Editing a minibinder against a Shewanella GGDEF domain-containing protein

The site on this Shewanella xiamenensis protein is mostly helical and mixes nonpolar side chains with hydroxyl and charged groups. A binder must cover its greasy patches without cutting polar groups off from water. The structures and binding effects described here are computed estimates that only experiments could confirm.

Target: MGELIGYADQITSYGFSSTDLGNKAAVQLTISDELTKISNRRGFLTLTQYSLDVCKRELFPASLLFFDLDRFKEINDTHGHAEGDRALKIFADEMRESFRSSDIFARLGGDEFVAFLTNTSSIQIEQLIMRFEASLRSRCLSECLPYSIKFSFGLVDFDPLRHQSIEQMLNEADNAMYQNKKNKRNT

Starting three-helix binder: DYAREIAKLQRLLEEFVEYLNENVDDEEDSEEVYRRLSAEFIRQNAGKMTDREIKALAQAIARL

Co-folded model of the target and the binder:
Amino acid sequence: MGELIGYADQITSYGFSSTDLGNKAAVQLTISDELTKISNRRGFLTLTQYSLDVCKRELFPASLLFFDLDRFKEINDTHGHAEGDRALKIFADEMRESFRSSDIFARLGGDEFVAFLTNTSSIQIEQLIMRFEASLRSRCLSECLPYSIKFSFGLVDFDPLRHQSIEQMLNEADNAMYQNKKNKRNT
Amino acid sequence: DYAREIAKLQRLLEEFVEYLNENVDDEEDSEEVYRRLSAEFIRQNAGKMTDREIKALAQAIARL
């Protein structure tokens, strides 16, 4: 018992000095998104850093997807914020149905979602996106929603020689998503 | 396997956050309180974890 306490104290003390956890004592800590019940930003970053370390060690490919719901403001403006919240819950539910248990996915806030995939080829990612789009479309029809739930996304493949952190990959995927969304509006 | 490791780590982190939120009443030194509660949580759950899982959990807690 004392040996285990000493071991745990060493590991967490080292980690505290390298993170900002100590500054969060006055704020209630969460790792799940309250609305959708999938991970929030903190939970996502924590889990994906562990997964990334495994991918570096085992030489697994990894990819990051960044999602943004198309015309989400219009859903809120036309149908009210309660319906916007329903759309977000549906999006998260269909992520849970489409992604694997080894995949890590989260809502970062607003209408932005992310997924971290491991050991998944580009063809498999393309198939996953197609299934996810179809799943969302089917859910909207079966629930007789007066709008569709569509998304734009960006994709970044982990490069162990260039990527130093999940935050860097996240920023790159966000930029890729923004460019794809911009291209959609120009057509 | 890997999928089970991620799922277990996620579940343990959720339980840890609940433990913290239920036991943080009065904090004068937030780092010391989190460190103590982290050690207590790991100790209470050690029988359900391998050494590798304990290390993964402690590292994940430190990153929160």

Each variant is built on the best design so far, called the reference, and compared with it. Residues belong to the binder unless labelled as the target's.

1. I6→M changes a helix 1 residue resting on target Y50, S51 and I104, and A60→L a helix 3 residue grazing target T46. In terms of predicted binding, the pair is an improvement and becomes the reference. M6 keeps only target Y50, while L60 covers target T46, L47 and Y50. Leucine probably fills nonpolar space that alanine leaves open, though neither edit is tested alone.

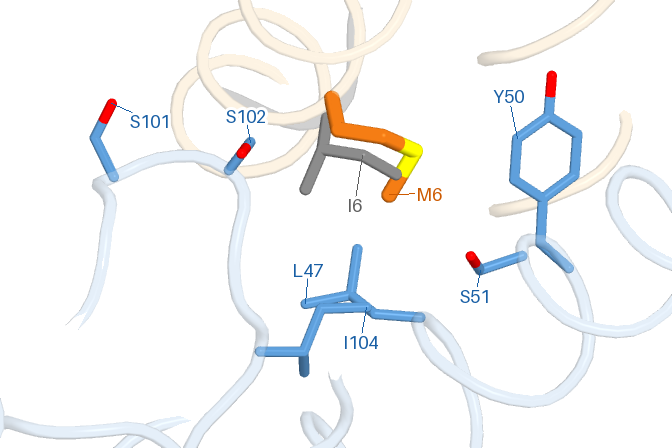
I6→M near target Y50, S51 and I104, with the old side chain gray, the new one orange and target residues blue. Only one of the repeated predictions is pictured each time, with dashes for its possible hydrogen bonds; the text follows the consensus of the predictions, so the two can differ.

2. S30→L replaces a helix 2 serine skimming target L21 and G22, and L60→E the leucine on target T46, L47 and Y50. With these edits, the binder is predicted to bind far less avidly. The model finds no reliable placement for it. Burying a carboxylate against that largely nonpolar patch is a plausible cause, although L30 may contribute.

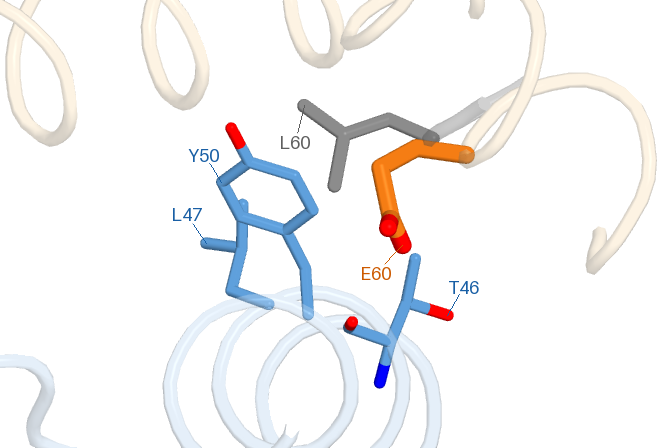
L60→E with target T46, L47 and Y50.

3. N21→Q lengthens a helix 1 amide that lies against target Q28 and hydrogen-bonds to the target L29 backbone. D26→H changes a loop residue brushing target A26. The modelled interaction is essentially undisturbed, and the reference stays. Q21 loses target Q28 but keeps the hydrogen bond, so either amide seems to serve. H26 only grazes target V27.

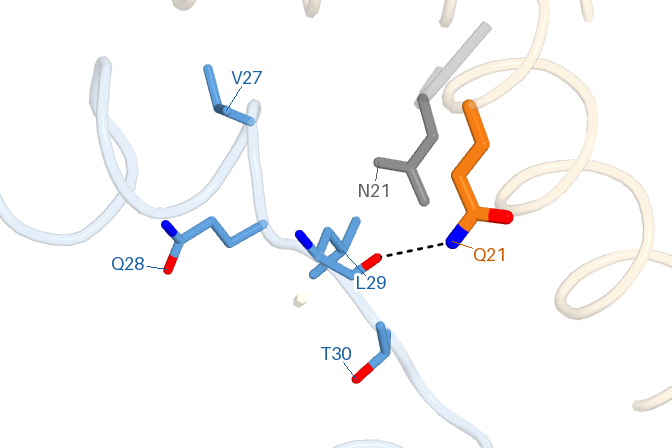
N21→Q beside target Q28 and L29.

4. M6→Y alters a contact with target Y50, and R63→H replaces the helix 3 salt-bridge partner of target D53. All told, the variant is predicted to bind much more weakly. Y6 meets target Y50 and S51, but the salt bridge disappears, as does Y2's hydrogen bond to target S51. The rigid ring may crowd its neighbors, though its effect cannot be separated from that of H63.

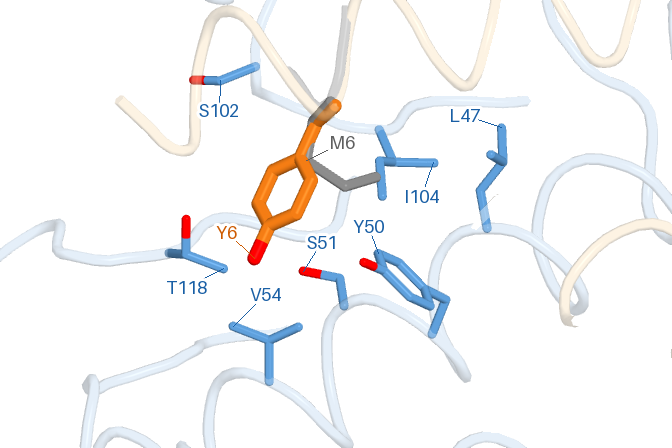
M6→Y among target L47, Y50 and S51.

5. A39→L enlarges a helix 2 residue just reaching target D9, and L60→G removes the side chain covering target T46, L47 and Y50. The pair is expected to weaken the complex greatly. L39 reaches target A8 and D9, but G60 makes almost no contact, and L13 loses target I31 and L47. Glycine likely leaves a cavity and may loosen helix 3.

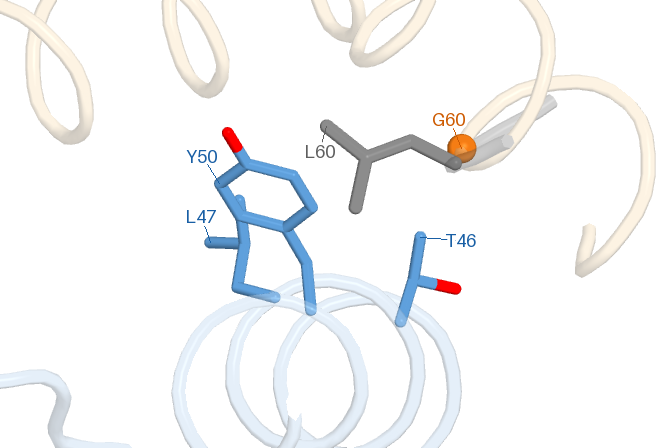
L60→G opposite target T46, L47 and Y50.

6. In helix 1, A3→G and E5→H change residues in marginal contact with target S102 and Y50, respectively. For predicted binding, this is a step forward, and the variant becomes the reference. H5 hydrogen-bonds to target Y50, Q10 gains a hydrogen bond to target S39, and M6 reaches target S51. G3 remains peripheral. The added polar pairing may explain the gain, but the edits share the credit.

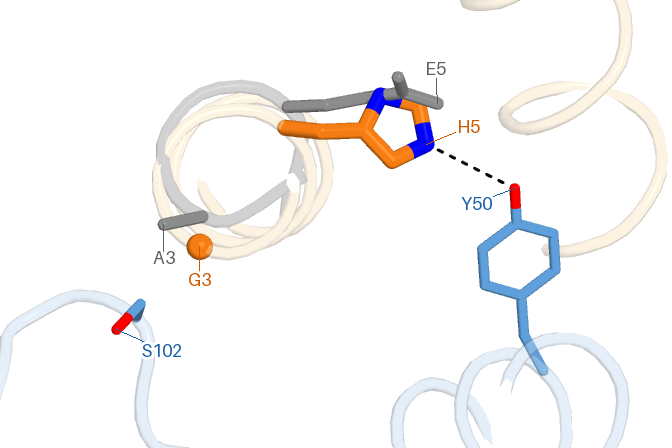
E5→H and A3→G with target Y50 and S102.

7. M6→S and L13→T shrink helix 1 residues that cover target Y50 and S51, and target I31 and L47, respectively. With both, the binder may well bind far less avidly in a shifted pose, the model suggests. S6 hydrogen-bonds to the target S102 backbone, while T13 scarcely reaches its former partners. Small polar groups probably cannot replace the lost hydrophobic surface.

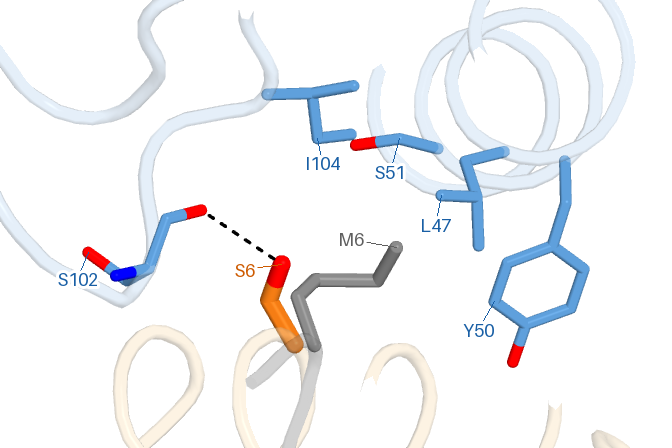
M6→S near target Y50, S51 and S102.

8. D26→P changes a loop residue with no lasting target contact, and R35→Q a helix 2 residue lying on target T12 and F16. These edits leave the computed interaction about as it was, and the reference stands. P26 stays clear of the target, and Q35 meets target S13, suggesting that arginine's charge is dispensable here.

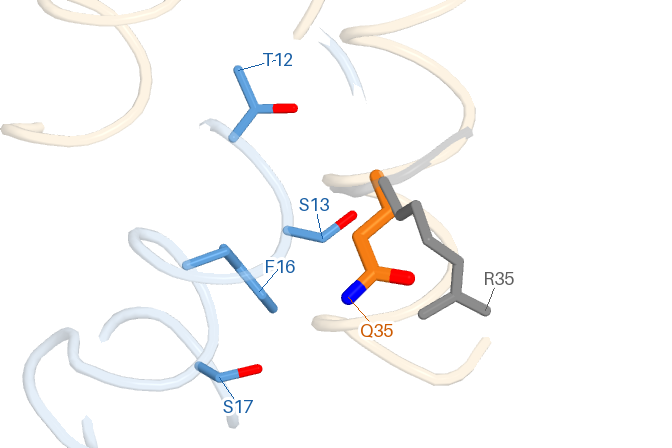
R35→Q near target T12, S13 and F16.

9. A7→K extends a helix 1 residue brushing target S101 and S102, and I54→A trims a helix 3 residue on target Y7. Overall, the variant is predicted to bind about as well as the reference, which stays. K7 rests on target S101 and A54 on target L4. Both positions may be tolerant, or their effects may cancel.

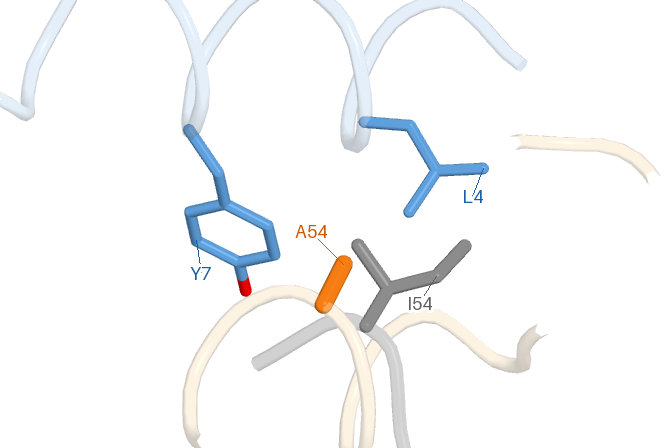
I54→A with target L4 and Y7.

10. In helix 1, Y2→Q replaces a ring that covers target V54, F60 and T118 and hydrogen-bonds to target S51. Q10→R replaces an amide that touches target L47 and hydrogen-bonds to target S39. The edits are expected to weaken the complex. Q2 makes only faint contact, and R10 keeps target L47 without the hydrogen bond. Lost nonpolar cover and lost polar pairing could both matter.

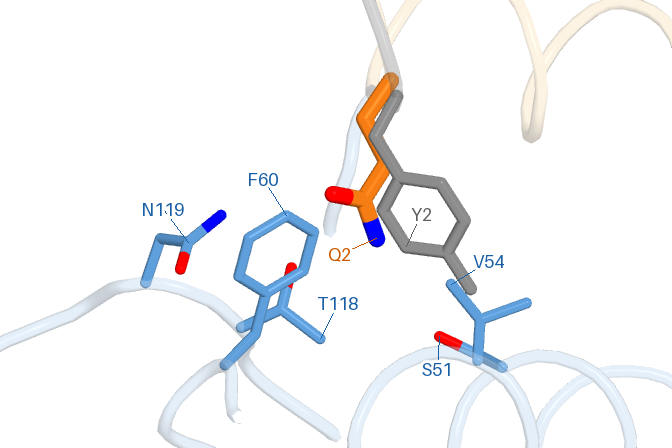
Y2→Q near target S51, V54, F60 and T118.

11. G3→K adds a side chain at the edge of target S102, and R43→F changes a helix 2 residue with no stable target partner. In terms of predicted binding, this is a large step backward. F43 gains target E3 and Y7, but K3, now against target S102, brings its positive charge near target R100. Repulsion or crowding there may outweigh the added contacts.

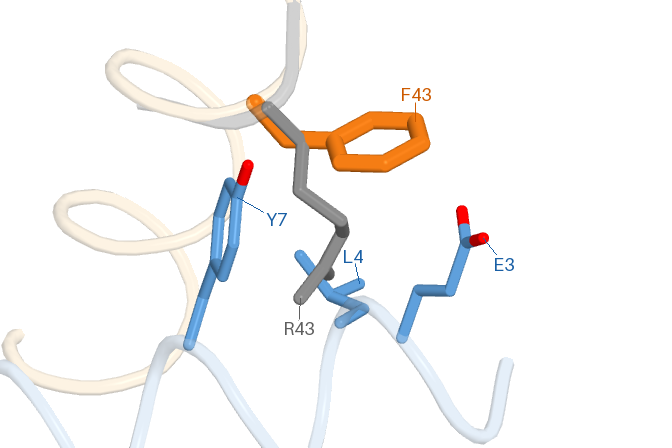
R43→F beside target E3, L4 and Y7.

12. In helix 3, A58→I enlarges a residue on target I11, and R63→A removes the group paired with target D53. With these edits, the binder is predicted to bind much as before, so the reference holds. I58 spreads over target Q10, I11 and Y14, while A63 grazes target T46. Either the salt bridge matters little or the extra packing offsets its loss.

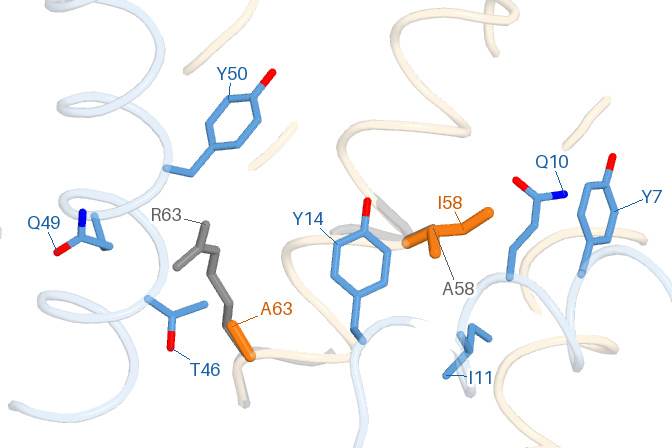
A58→I and R63→A with target Q10, I11, Y14 and T46.

13. Y2→L replaces the tyrosine touching target S51, V54, F60 and T118, and E31→M a helix 2 residue on target F16. The modelled interaction is largely undisturbed, and neither edit is kept. L2 loses the hydrogen bond to target S51 but retains the other partners, while M31 meets target S18. Set beside variant 10, this suggests that position 2 needs nonpolar bulk more than a hydroxyl.

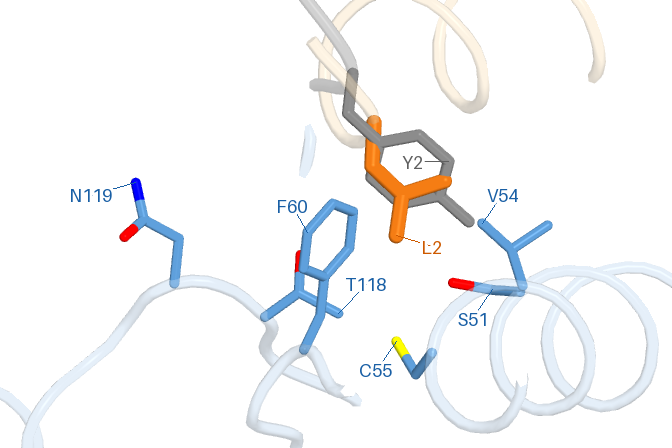
Y2→L among target S51, V54, F60 and T118.

14. L13→I moves the branch point of the side chain on target I31 and L47, and R35→Y replaces the arginine on target T12 and F16. All told, the variant is predicted to bind more weakly. I13 loses target L47, and Y35 trades target F16 for target I11. Like threonine, isoleucine branches near the backbone and may lack leucine's reach, though Y35 could share responsibility.

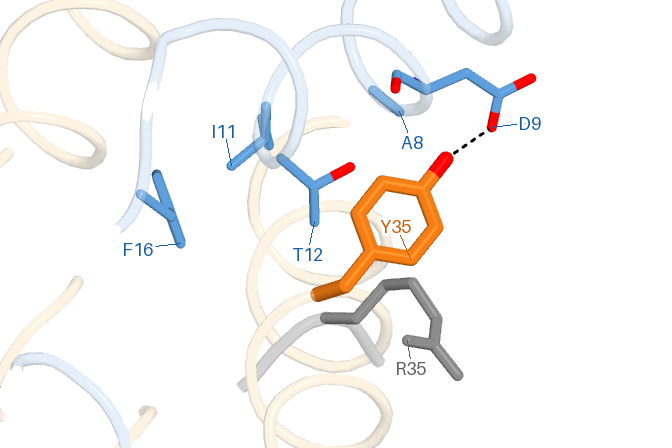
R35→Y near target I11, T12 and F16.

15. E31→I changes the contact with target F16. L64→V shortens the C-terminal residue, which lies on target R42 and T46 and hydrogen-bonds through its backbone to target K24. The pair is expected to leave the complex about as stable, and the reference stays. I31 meets target L21, and V64 touches target L29 and R42 without the hydrogen bond. A smaller hydrophobic terminus seems adequate.

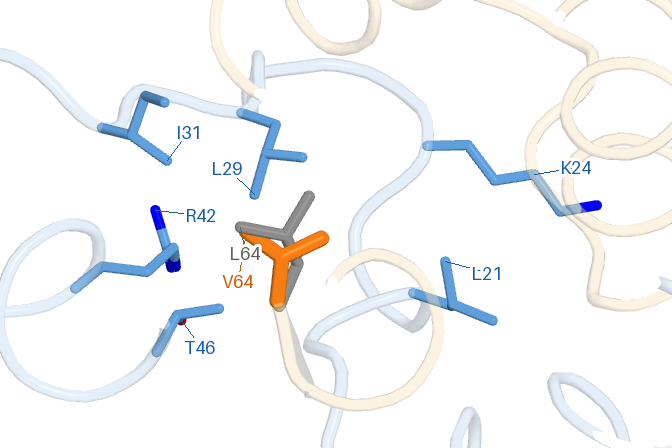
L64→V near target K24, L29, R42 and T46.

16. I42→R replaces a helix 2 residue on target I11, and L64→R the leucine beside target K24, R42 and T46. For predicted binding, the pair is a major setback. The binder shifts, its R42 finds no lasting partner, R64 lands on target S17, and R63 loses target D53. Both edits put charge where hydrocarbon sat, and target K24 and R42 may repel the new terminus.

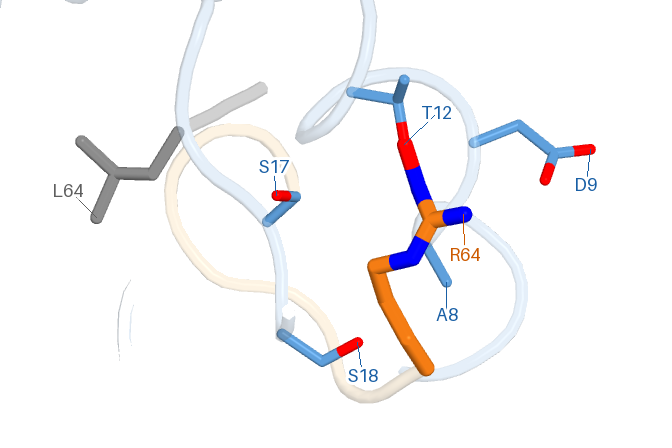
L64→R with target S17 and S18, the old binder laid onto the new pose.

17. G3→M adds bulk beside target S102, and D51→N neutralizes a helix 3 acid close to target E3. With these edits, the binder is expected to bind less avidly. M3 contacts target R100 and S102, and N51 contacts target L4. With a repulsion removed and contacts added, the loss has no obvious cause, although variant 11 also pairs a long residue 3 with a poorer prediction.

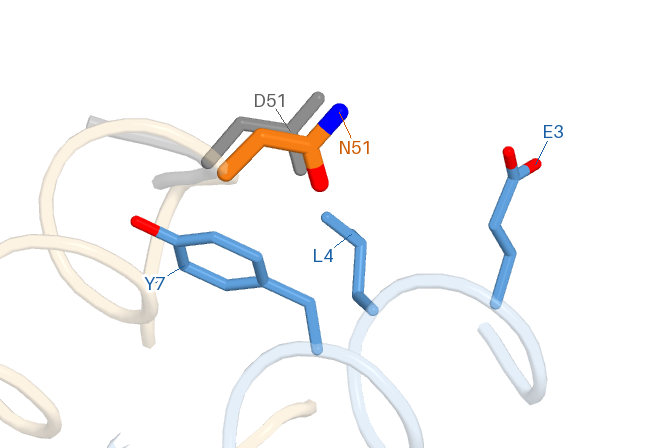
D51→N near target E3, L4 and Y7.

18. L20→W enlarges a helix 1 residue brushing target L29, and A56→P changes a helix 3 residue on target Y50. The computed interaction is about the same, and the reference stands. W20 rests on target L29 and hydrogen-bonds to the target V27 backbone, while P56 keeps target Y50. Proline's strain on the helix might offset tryptophan's contacts.

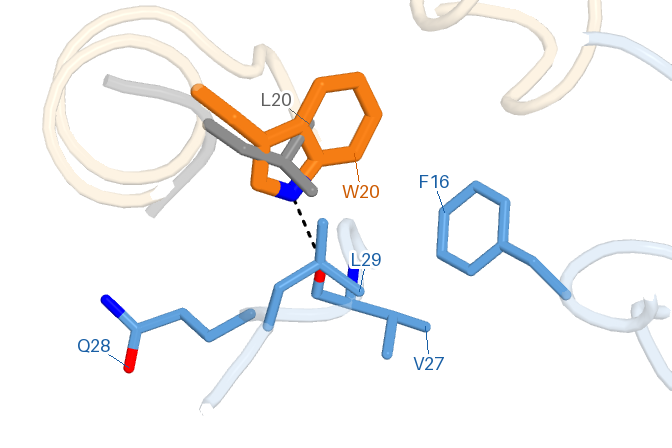
L20→W beside target V27, Q28 and L29.

The best design is variant 6, carrying A3→G, E5→H, I6→M and A60→L. It is predicted to bind far better than the start, with a confidently modelled interface.

Final sequence: DYGRHMAKLQRLLEEFVEYLNENVDDEEDSEEVYRRLSAEFIRQNAGKMTDREIKALAQLIARL

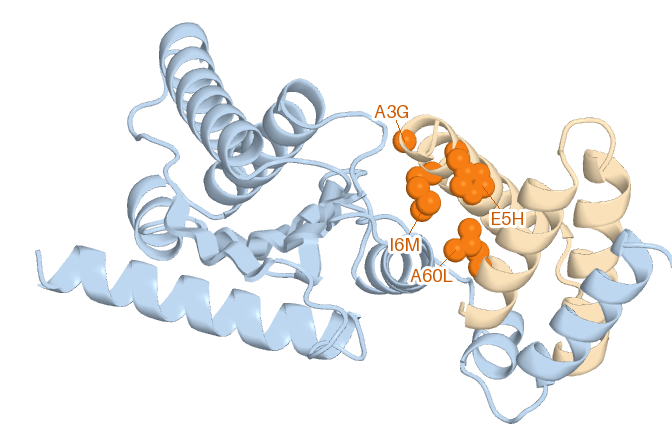
The final complex, target pale blue and binder pale orange, with side chains that differ from the start as orange spheres.

The predictions favor hydrophobic cover across target I31, T46, L47 and Y50, supplied by leucines at binder positions 13 and 60 and a flexible methionine at 6. They also favor nonpolar bulk at position 2, against target V54 and F60, and an aliphatic residue at 64. Around this core, the preferred design hydrogen-bonds from H5, Q10 and N21 to target Y50, S39 and the L29 backbone, respectively. Binder positions 26 and 31 appear tolerant.

Because the edits come in pairs, the cautions are inferences. The predictions disfavor charge or a missing side chain at binder position 60, a small polar residue or a ring at 6, branching near the backbone at 13, long side chains at 3, and arginines at 42 and 64 together.